The target is a MerR family transcriptional regulator from Cyanophyceae.

Target sequence: MPKLLQIGELAKQAGLSIRTLRYYDEIGLLMPSHRTEAEYRLYSEADIARLQQILSLPQLGFALKEIRQCLENPDFSLGNVINLHLARLQEQMAV

Starting minibinder: SDSELFRSLRRLDDFVDAAAGDPRLVRKAVYIFRFLVADAMTQDVSEEDRRMMKRILRKLERVASPDLDRVLREIRRFVDGL

Predicted starting complex, target first:
Amino acid sequence: MPKLLQIGELAKQAGLSIRTLRYYDEIGLLMPSHRTEAEYRLYSEADIARLQQILSLPQLGFALKEIRQCLENPDFSLGNVINLHLARLQEQMAV
Amino acid sequence: SDSELFRSLRRLDDFVDAAAGDPRLVRKAVYIFRFLVADAMTQDVSEEDRRMMKRILRKLERVASPDLDRVLREIRRFVDGL
């Protein structure tokens, strides 16, 4: 399990295009932690976890710009965002 | 004992029970769950956390629509690797 994935392997695993992962790298949303000597992108387990978080938030209605801003702000916690979202959903059901 | 992760998982577990009859809410629960499992991958998780994640996963596998099967298989791989 602990190993580095090249961009094609990650794309296949995540159900994304390679073009999408290149775009995420270009805009700073998800940058590979390593590169080969030939400059091929290598993604770590932490990069994979970050990608899973990034892919989950749009399904809950968050825009990519909002996600980037959250990740760039060290005082902001994505865990708190998820807990607030879950609490809101539970309140709506209680009515 | 009551880590932030565990509290979030416990809240999600209750939400899944309440939401089981609404496919739109079950879909949201699946993606909240994927987020929390990914958060768990970046830290040491307790046996209590692992048991709660497996409990939530089994509930979601029973109630989620078939279009979520691929996502749930992905989540199961991550949970099993913890």

All structures and binding outcomes here are computed predictions, not laboratory measurements.

## Threonine at 39

What does Asp39→Thr do in the binder's second helix?

Prediction: Modelled binding stays about the same. Asp39 only grazes the target's Gln53, while threonine hydrogen-bonds to it and rests against target Leu78. The new contacts bring no clear advantage, so the starting design remains the best so far.

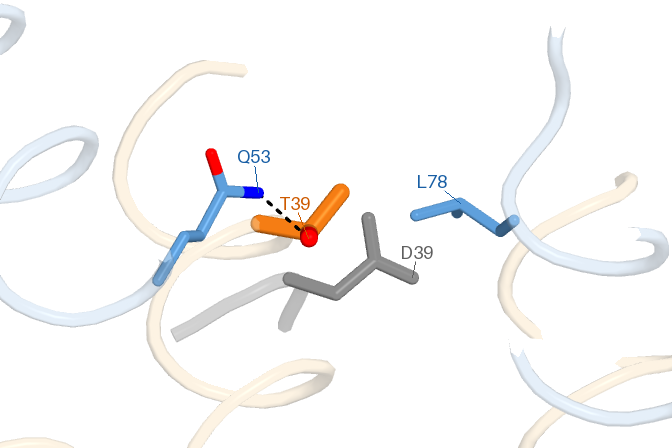
Asp39→Thr, with the old side chain in gray, the new one in orange and target Gln53 and Leu78 in blue. The close-ups each come from a single predicted structure, whose polar contacts are dashed; the text goes by what most predictions agree on, which may be fewer bonds.

## Glutamate at 8

How does Ser8→Glu fare in the first helix?

Prediction: The mutation is computed to be unfavorable and is dropped. Serine hydrogen-bonds to target Asn83, whereas the longer glutamate lies against target Gly79 instead. Binder Leu12 also loses contact with target Leu86, suggesting that the short side chain seats this helix better.

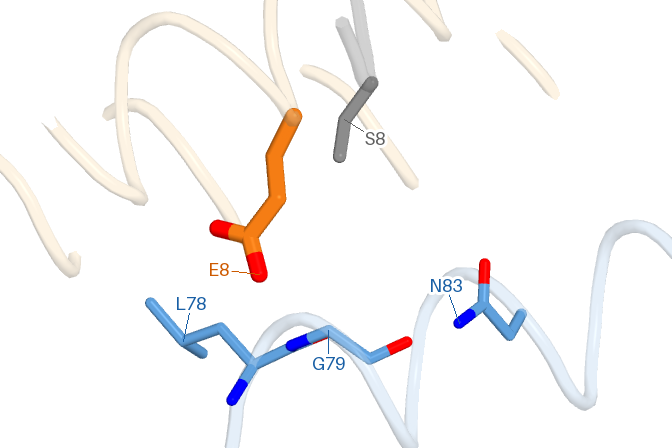
Ser8→Glu beside target Leu78, Gly79 and Asn83.

## Across the first two helices

What comes of Ala18→Asp + Leu25→Met + Arg27→Gln + Leu36→Ile?

Prediction: The modelled interface deteriorates, and the set is discarded. Met25 adds contact with target Leu89 and Ile36 with target Ile82, while position 27 stays peripheral. Asp18, however, largely gives up alanine's contact with target Met93. A charge may suit that greasy neighbor poorly, though its effect is not isolated.

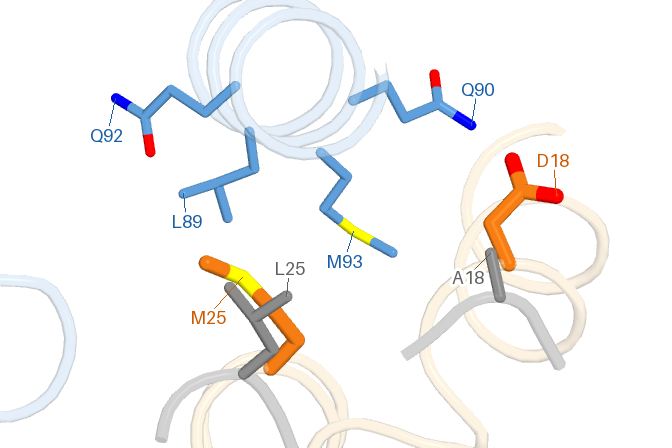
Leu25→Met + Ala18→Asp near target Leu89, Gln90, Gln92 and Met93.

## Two rings and two small residues

Does Ala19→Gly + Met41→Phe + Arg70→Ser + Glu74→Tyr change binding?

Prediction: Predicted binding is reduced, so none is kept. In the fourth helix, Tyr74 retains the hydrogen bond to target Gln52 and adds one to Gln13, while Ser70 has no lasting contact. Phe41 meets target Ala49 as methionine did, and position 19 remains marginal. Elsewhere, binder Ala18 and Tyr31 lose target Met93 and Leu60 respectively, which may outweigh the gains.

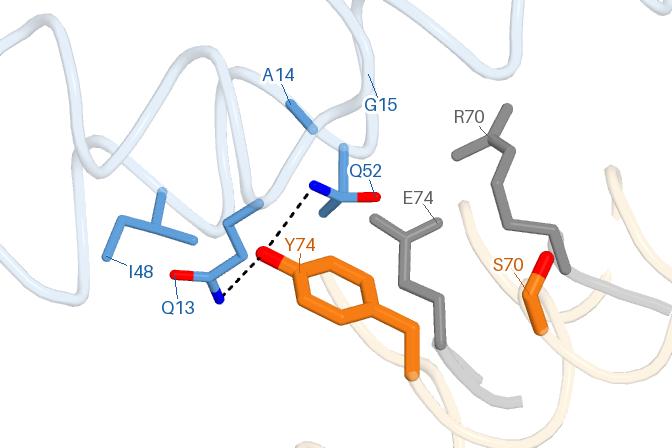
Glu74→Tyr + Arg70→Ser with target Gln13, Gly15, Ile48 and Gln52.

## Glycine at 34

What happens with Arg34→Gly in the second helix?

Prediction: This design is far less likely to bind, by the model, and is set aside. Arg34 hydrogen-bonds to the target's Ser56 and the backbone of its Leu55. Glycine has no side chain to make those bonds and tends to loosen helices. Either could matter, but the variant has no reliable bound structure to inspect.

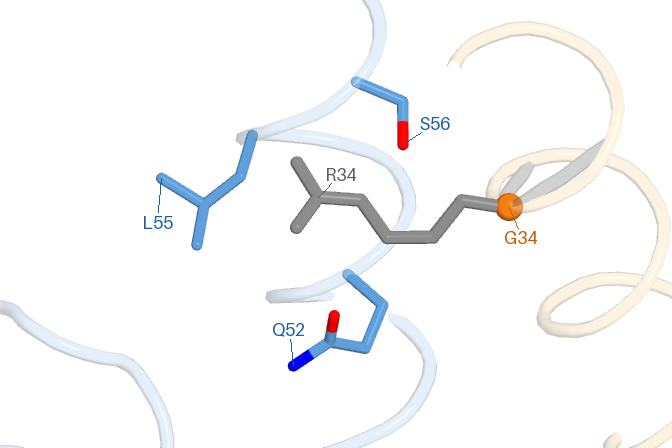
Arg34→Gly laid onto the earlier design's pose, with target Gln52, Leu55 and Ser56.

## Along the second and fourth helices

How about Tyr31→Phe + Asp39→Asn + Met41→Asp + Glu74→Phe?

Prediction: The combination is predicted to weaken binding greatly and goes no further. The binder cannot be placed with confidence, so only the old contacts offer clues. Phe74 cannot reproduce glutamate's hydrogen bond to target Gln52, and Asp41 puts a charge where methionine covered target Ala49. Both are plausible costs.

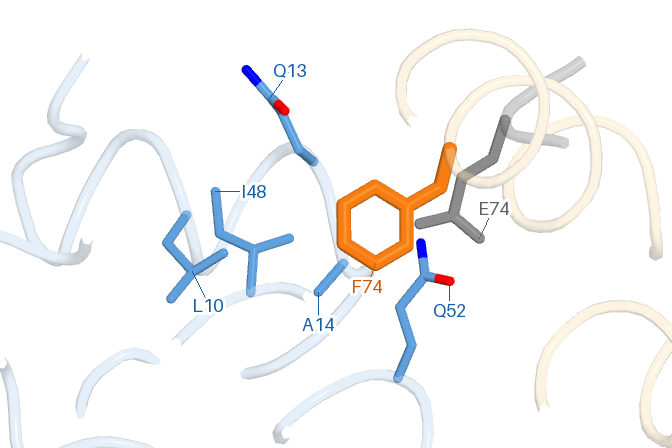
Glu74→Phe among target Leu10, Gln13, Ala14, Ile48 and Gln52.

## Arginine at 14

Does reversing a charge with Asp14→Arg matter?

Prediction: Predicted binding is essentially unchanged, and Asp14 stays. Either side chain only brushes target Gln90, so this first-helix position seems too peripheral for its charge to count for much.

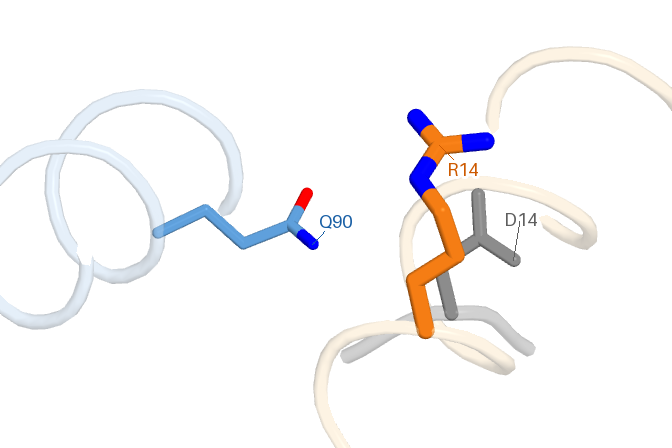
Asp14→Arg next to target Gln90.

## Tyrosines at 15 and 39

What follows from Phe15→Tyr + Arg34→Ile + Asp39→Tyr + Phe78→Met?

Prediction: The set is computed to be strongly unfavorable and is rejected. No dependable complex emerges. Isoleucine cannot supply the side-chain hydrogen bonds of Arg34, and Tyr15 brings a hydroxyl to the largely nonpolar patch of target Leu86, Leu89, Gln90 and Met93. The blame cannot be assigned to one mutation.

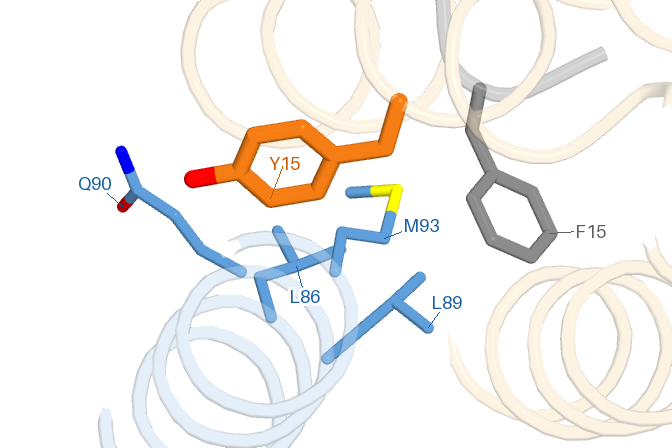
Phe15→Tyr with target Leu86, Leu89, Gln90 and Met93.

## Neighbors 34 and 35

Where does Ala18→Leu + Arg34→Lys + Phe35→Tyr + Phe78→Thr lead?

Prediction: Modelled binding falls sharply, and the starting design stands. The new binding geometry is uncertain. Originally, Phe35 nestles among target Gln53, Leu57, Leu78, Gly79 and Ile82, where a hydroxyl may not fit. Lysine keeps arginine's charge but lacks its forked hydrogen-bonding tip, and threonine offers target Ile48 and Gln52 less surface than Phe78.

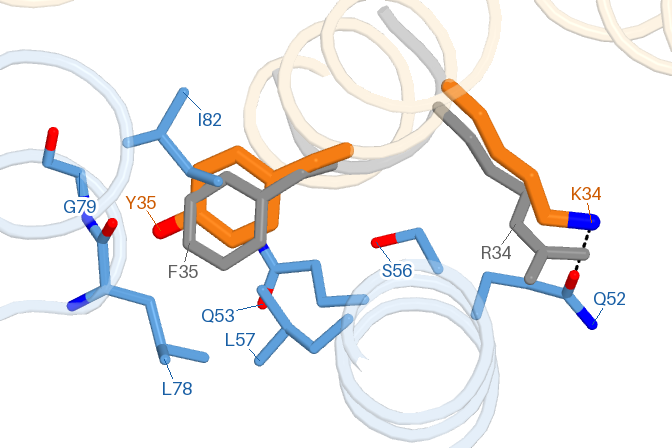
Phe35→Tyr + Arg34→Lys near target Gln53, Ser56, Leu57, Leu78 and Ile82.

## Positions 15 and 35 together

What is the effect of Phe15→Gln + Leu25→Met + Phe35→Tyr + Asp39→Asn?

Prediction: By the model, binding becomes much less likely, so these mutations are left behind. There is no trustworthy arrangement from which to read new contacts. Both binder phenylalanines occupy mostly hydrophobic sites, and making them more polar is a possible cause.

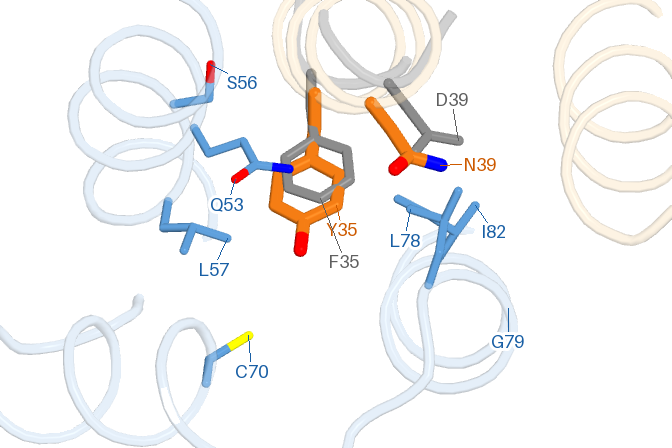
Phe35→Tyr + Asp39→Asn with target Gln53, Leu57, Leu78, Gly79 and Ile82.

## Tryptophan at 18

How does the first helix respond to Ala18→Trp?

Prediction: The mutation is predicted to weaken binding and is not adopted. Tryptophan keeps alanine's contact with target Met93 and also reaches Gln90. Farther along, binder Glu4 gains a bond to the target's Gly79 backbone, but binder Ser8 loses target Asn83 and binder Leu12 loses target Leu86. The bulky ring may shift how the helix sits.

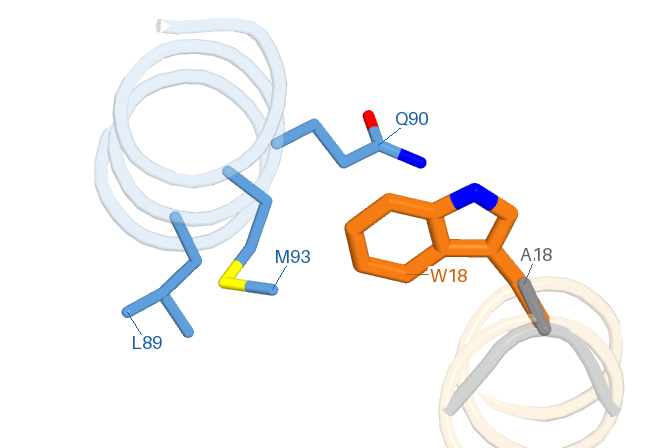
Ala18→Trp, with the old binder laid onto the new pose, beside target Leu89, Gln90 and Met93.

## Charges and leucines

What does Glu4→Arg + Asp14→Glu + Phe15→Leu + Asp39→Leu bring?

Prediction: Predicted binding is greatly reduced, and the starting design is still the best so far. The variant finds no convincing position on the target. Glu4, Asp14 and Asp39 make only glancing contacts, which casts suspicion on losing the well-packed Phe15, although the other replacements may add costs of their own.

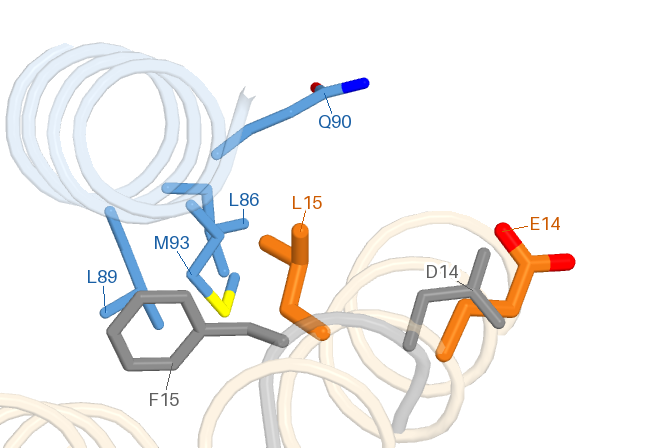
Phe15→Leu + Asp14→Glu alongside target Leu86, Leu89, Gln90 and Met93.

## Positions 11, 25, 31 and 39

How does Arg11→Ala + Leu25→Tyr + Tyr31→Phe + Asp39→Glu compare?

Prediction: The modelled interface improves, and all four mutations carry forward in the new best design so far. Tyr25 spans target Leu89 and Met93, where leucine reached only Met93. Glu39, a carbon longer than aspartate, hydrogen-bonds to target Gln53, and Phe31 stays against target Gln59 and Leu60. Binder Arg27 also gains a bond to Gln59. These gains apparently outweigh losing Arg11's packing and hydrogen bonding around target Leu86 and Gln90, but no single mutation can be credited.

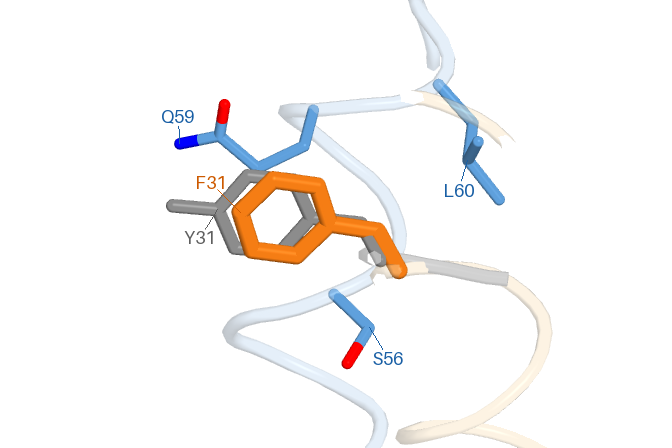
Tyr31→Phe with target Ser56, Gln59 and Leu60.

## Leucine at 15

What does Phe15→Leu do alone in this updated design?

Prediction: It is computed to be unfavorable, so Phe15 stays. Leucine still meets target Leu89, Gln90 and Met93 but no longer reaches Leu86. Being hydrophobic seems insufficient here, as the broader ring covers more of the patch.

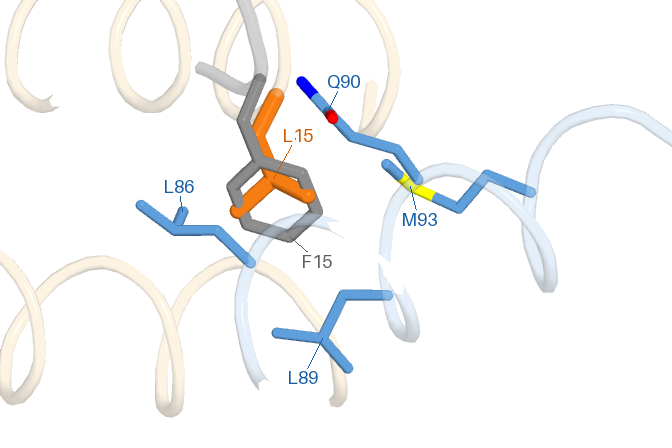
Phe15→Leu near target Leu86, Leu89, Gln90 and Met93.

## Glutamine at 74

What if Glu74→Gln removes a charge from the fourth helix?

Prediction: The mutation is predicted to strengthen binding and joins the best design so far. Both residues hydrogen-bond to target Gln52, so the contacts do not explain the gain. One possibility is that a neutral amide sheds its surrounding water more easily than a carboxylate.

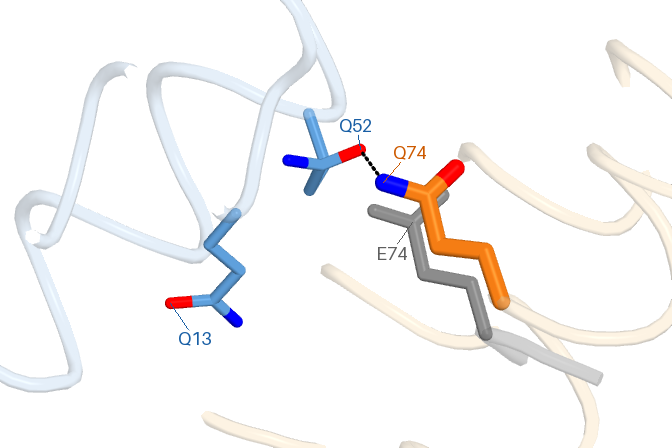
Glu74→Gln beside target Gln13 and Gln52.

## Valine at 39

How does Glu39→Val play out?

Prediction: The modelled interface deteriorates severely, and Glu39 is retained. Valine loses the hydrogen bond to target Gln53. Binder Ala18, Lys28 and Phe31 also lose target Met93, Leu60 and Ser56 respectively. The missing bond is probably not the whole explanation, since threonine gained one earlier without clear benefit. Both valine and threonine branch near the backbone and may suit this helix less than glutamate does.

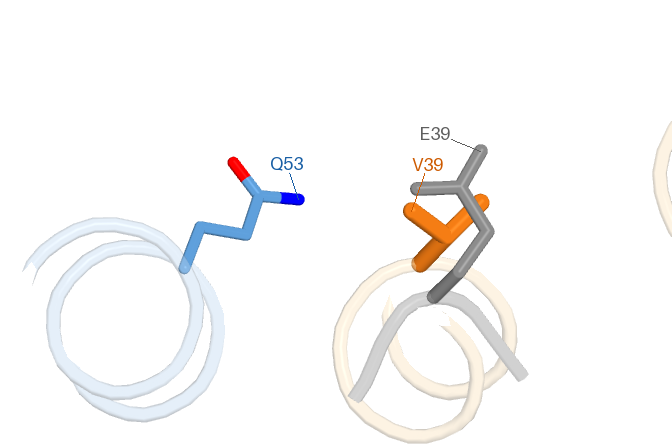
Glu39→Val next to target Gln53.

## What this target wants

The best design overall carries Arg11→Ala + Leu25→Tyr + Tyr31→Phe + Asp39→Glu + Glu74→Gln. Its predicted binding is far better than the starting design's, and its interface is modelled with confidence.

Final sequence: SDSELFRSLRALDDFVDAAAGDPRYVRKAVFIFRFLVAEAMTQDVSEEDRRMMKRILRKLERVASPDLDRVLRQIRRFVDGL

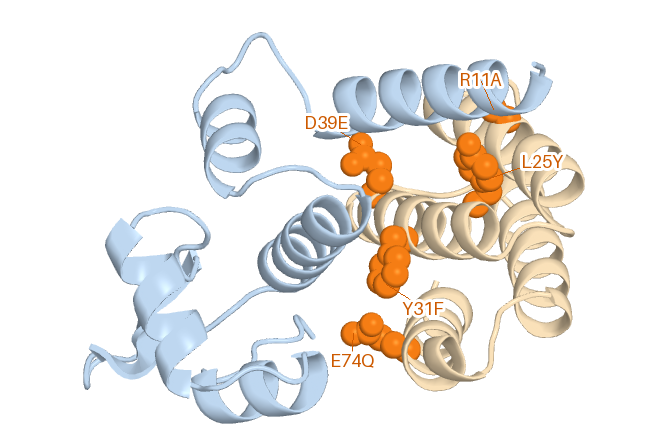
The final complex, with the target in pale blue, the binder in pale orange and side chains that differ from the start as orange spheres.

The predictions favor aromatic rings over the target's hydrophobic helical surfaces. Binder Phe15 covers target Leu86, Leu89 and Met93, with Tyr25 alongside, which in the final complex also hydrogen-bonds to target Gln92. Binder Phe35 sits among target Leu57, Leu78 and Ile82, while Phe31 and Phe78 cover target Leu60 and Ile48 respectively. Of these rings, only Phe15 is tested alone.

Around them, the predictions favor specific hydrogen-bond partners: a short serine at 8 for target Asn83, arginine at 34 for target Ser56 and the Leu55 backbone, glutamate at 39 for target Gln53, and neutral glutamine at 74 for target Gln52.

They disfavor every design that replaces the binder's Phe15, Arg34 or Phe35, though Phe35 changes only in combinations. They also argue for keeping Ala18 small, and for avoiding glutamate at 8 and valine at 39.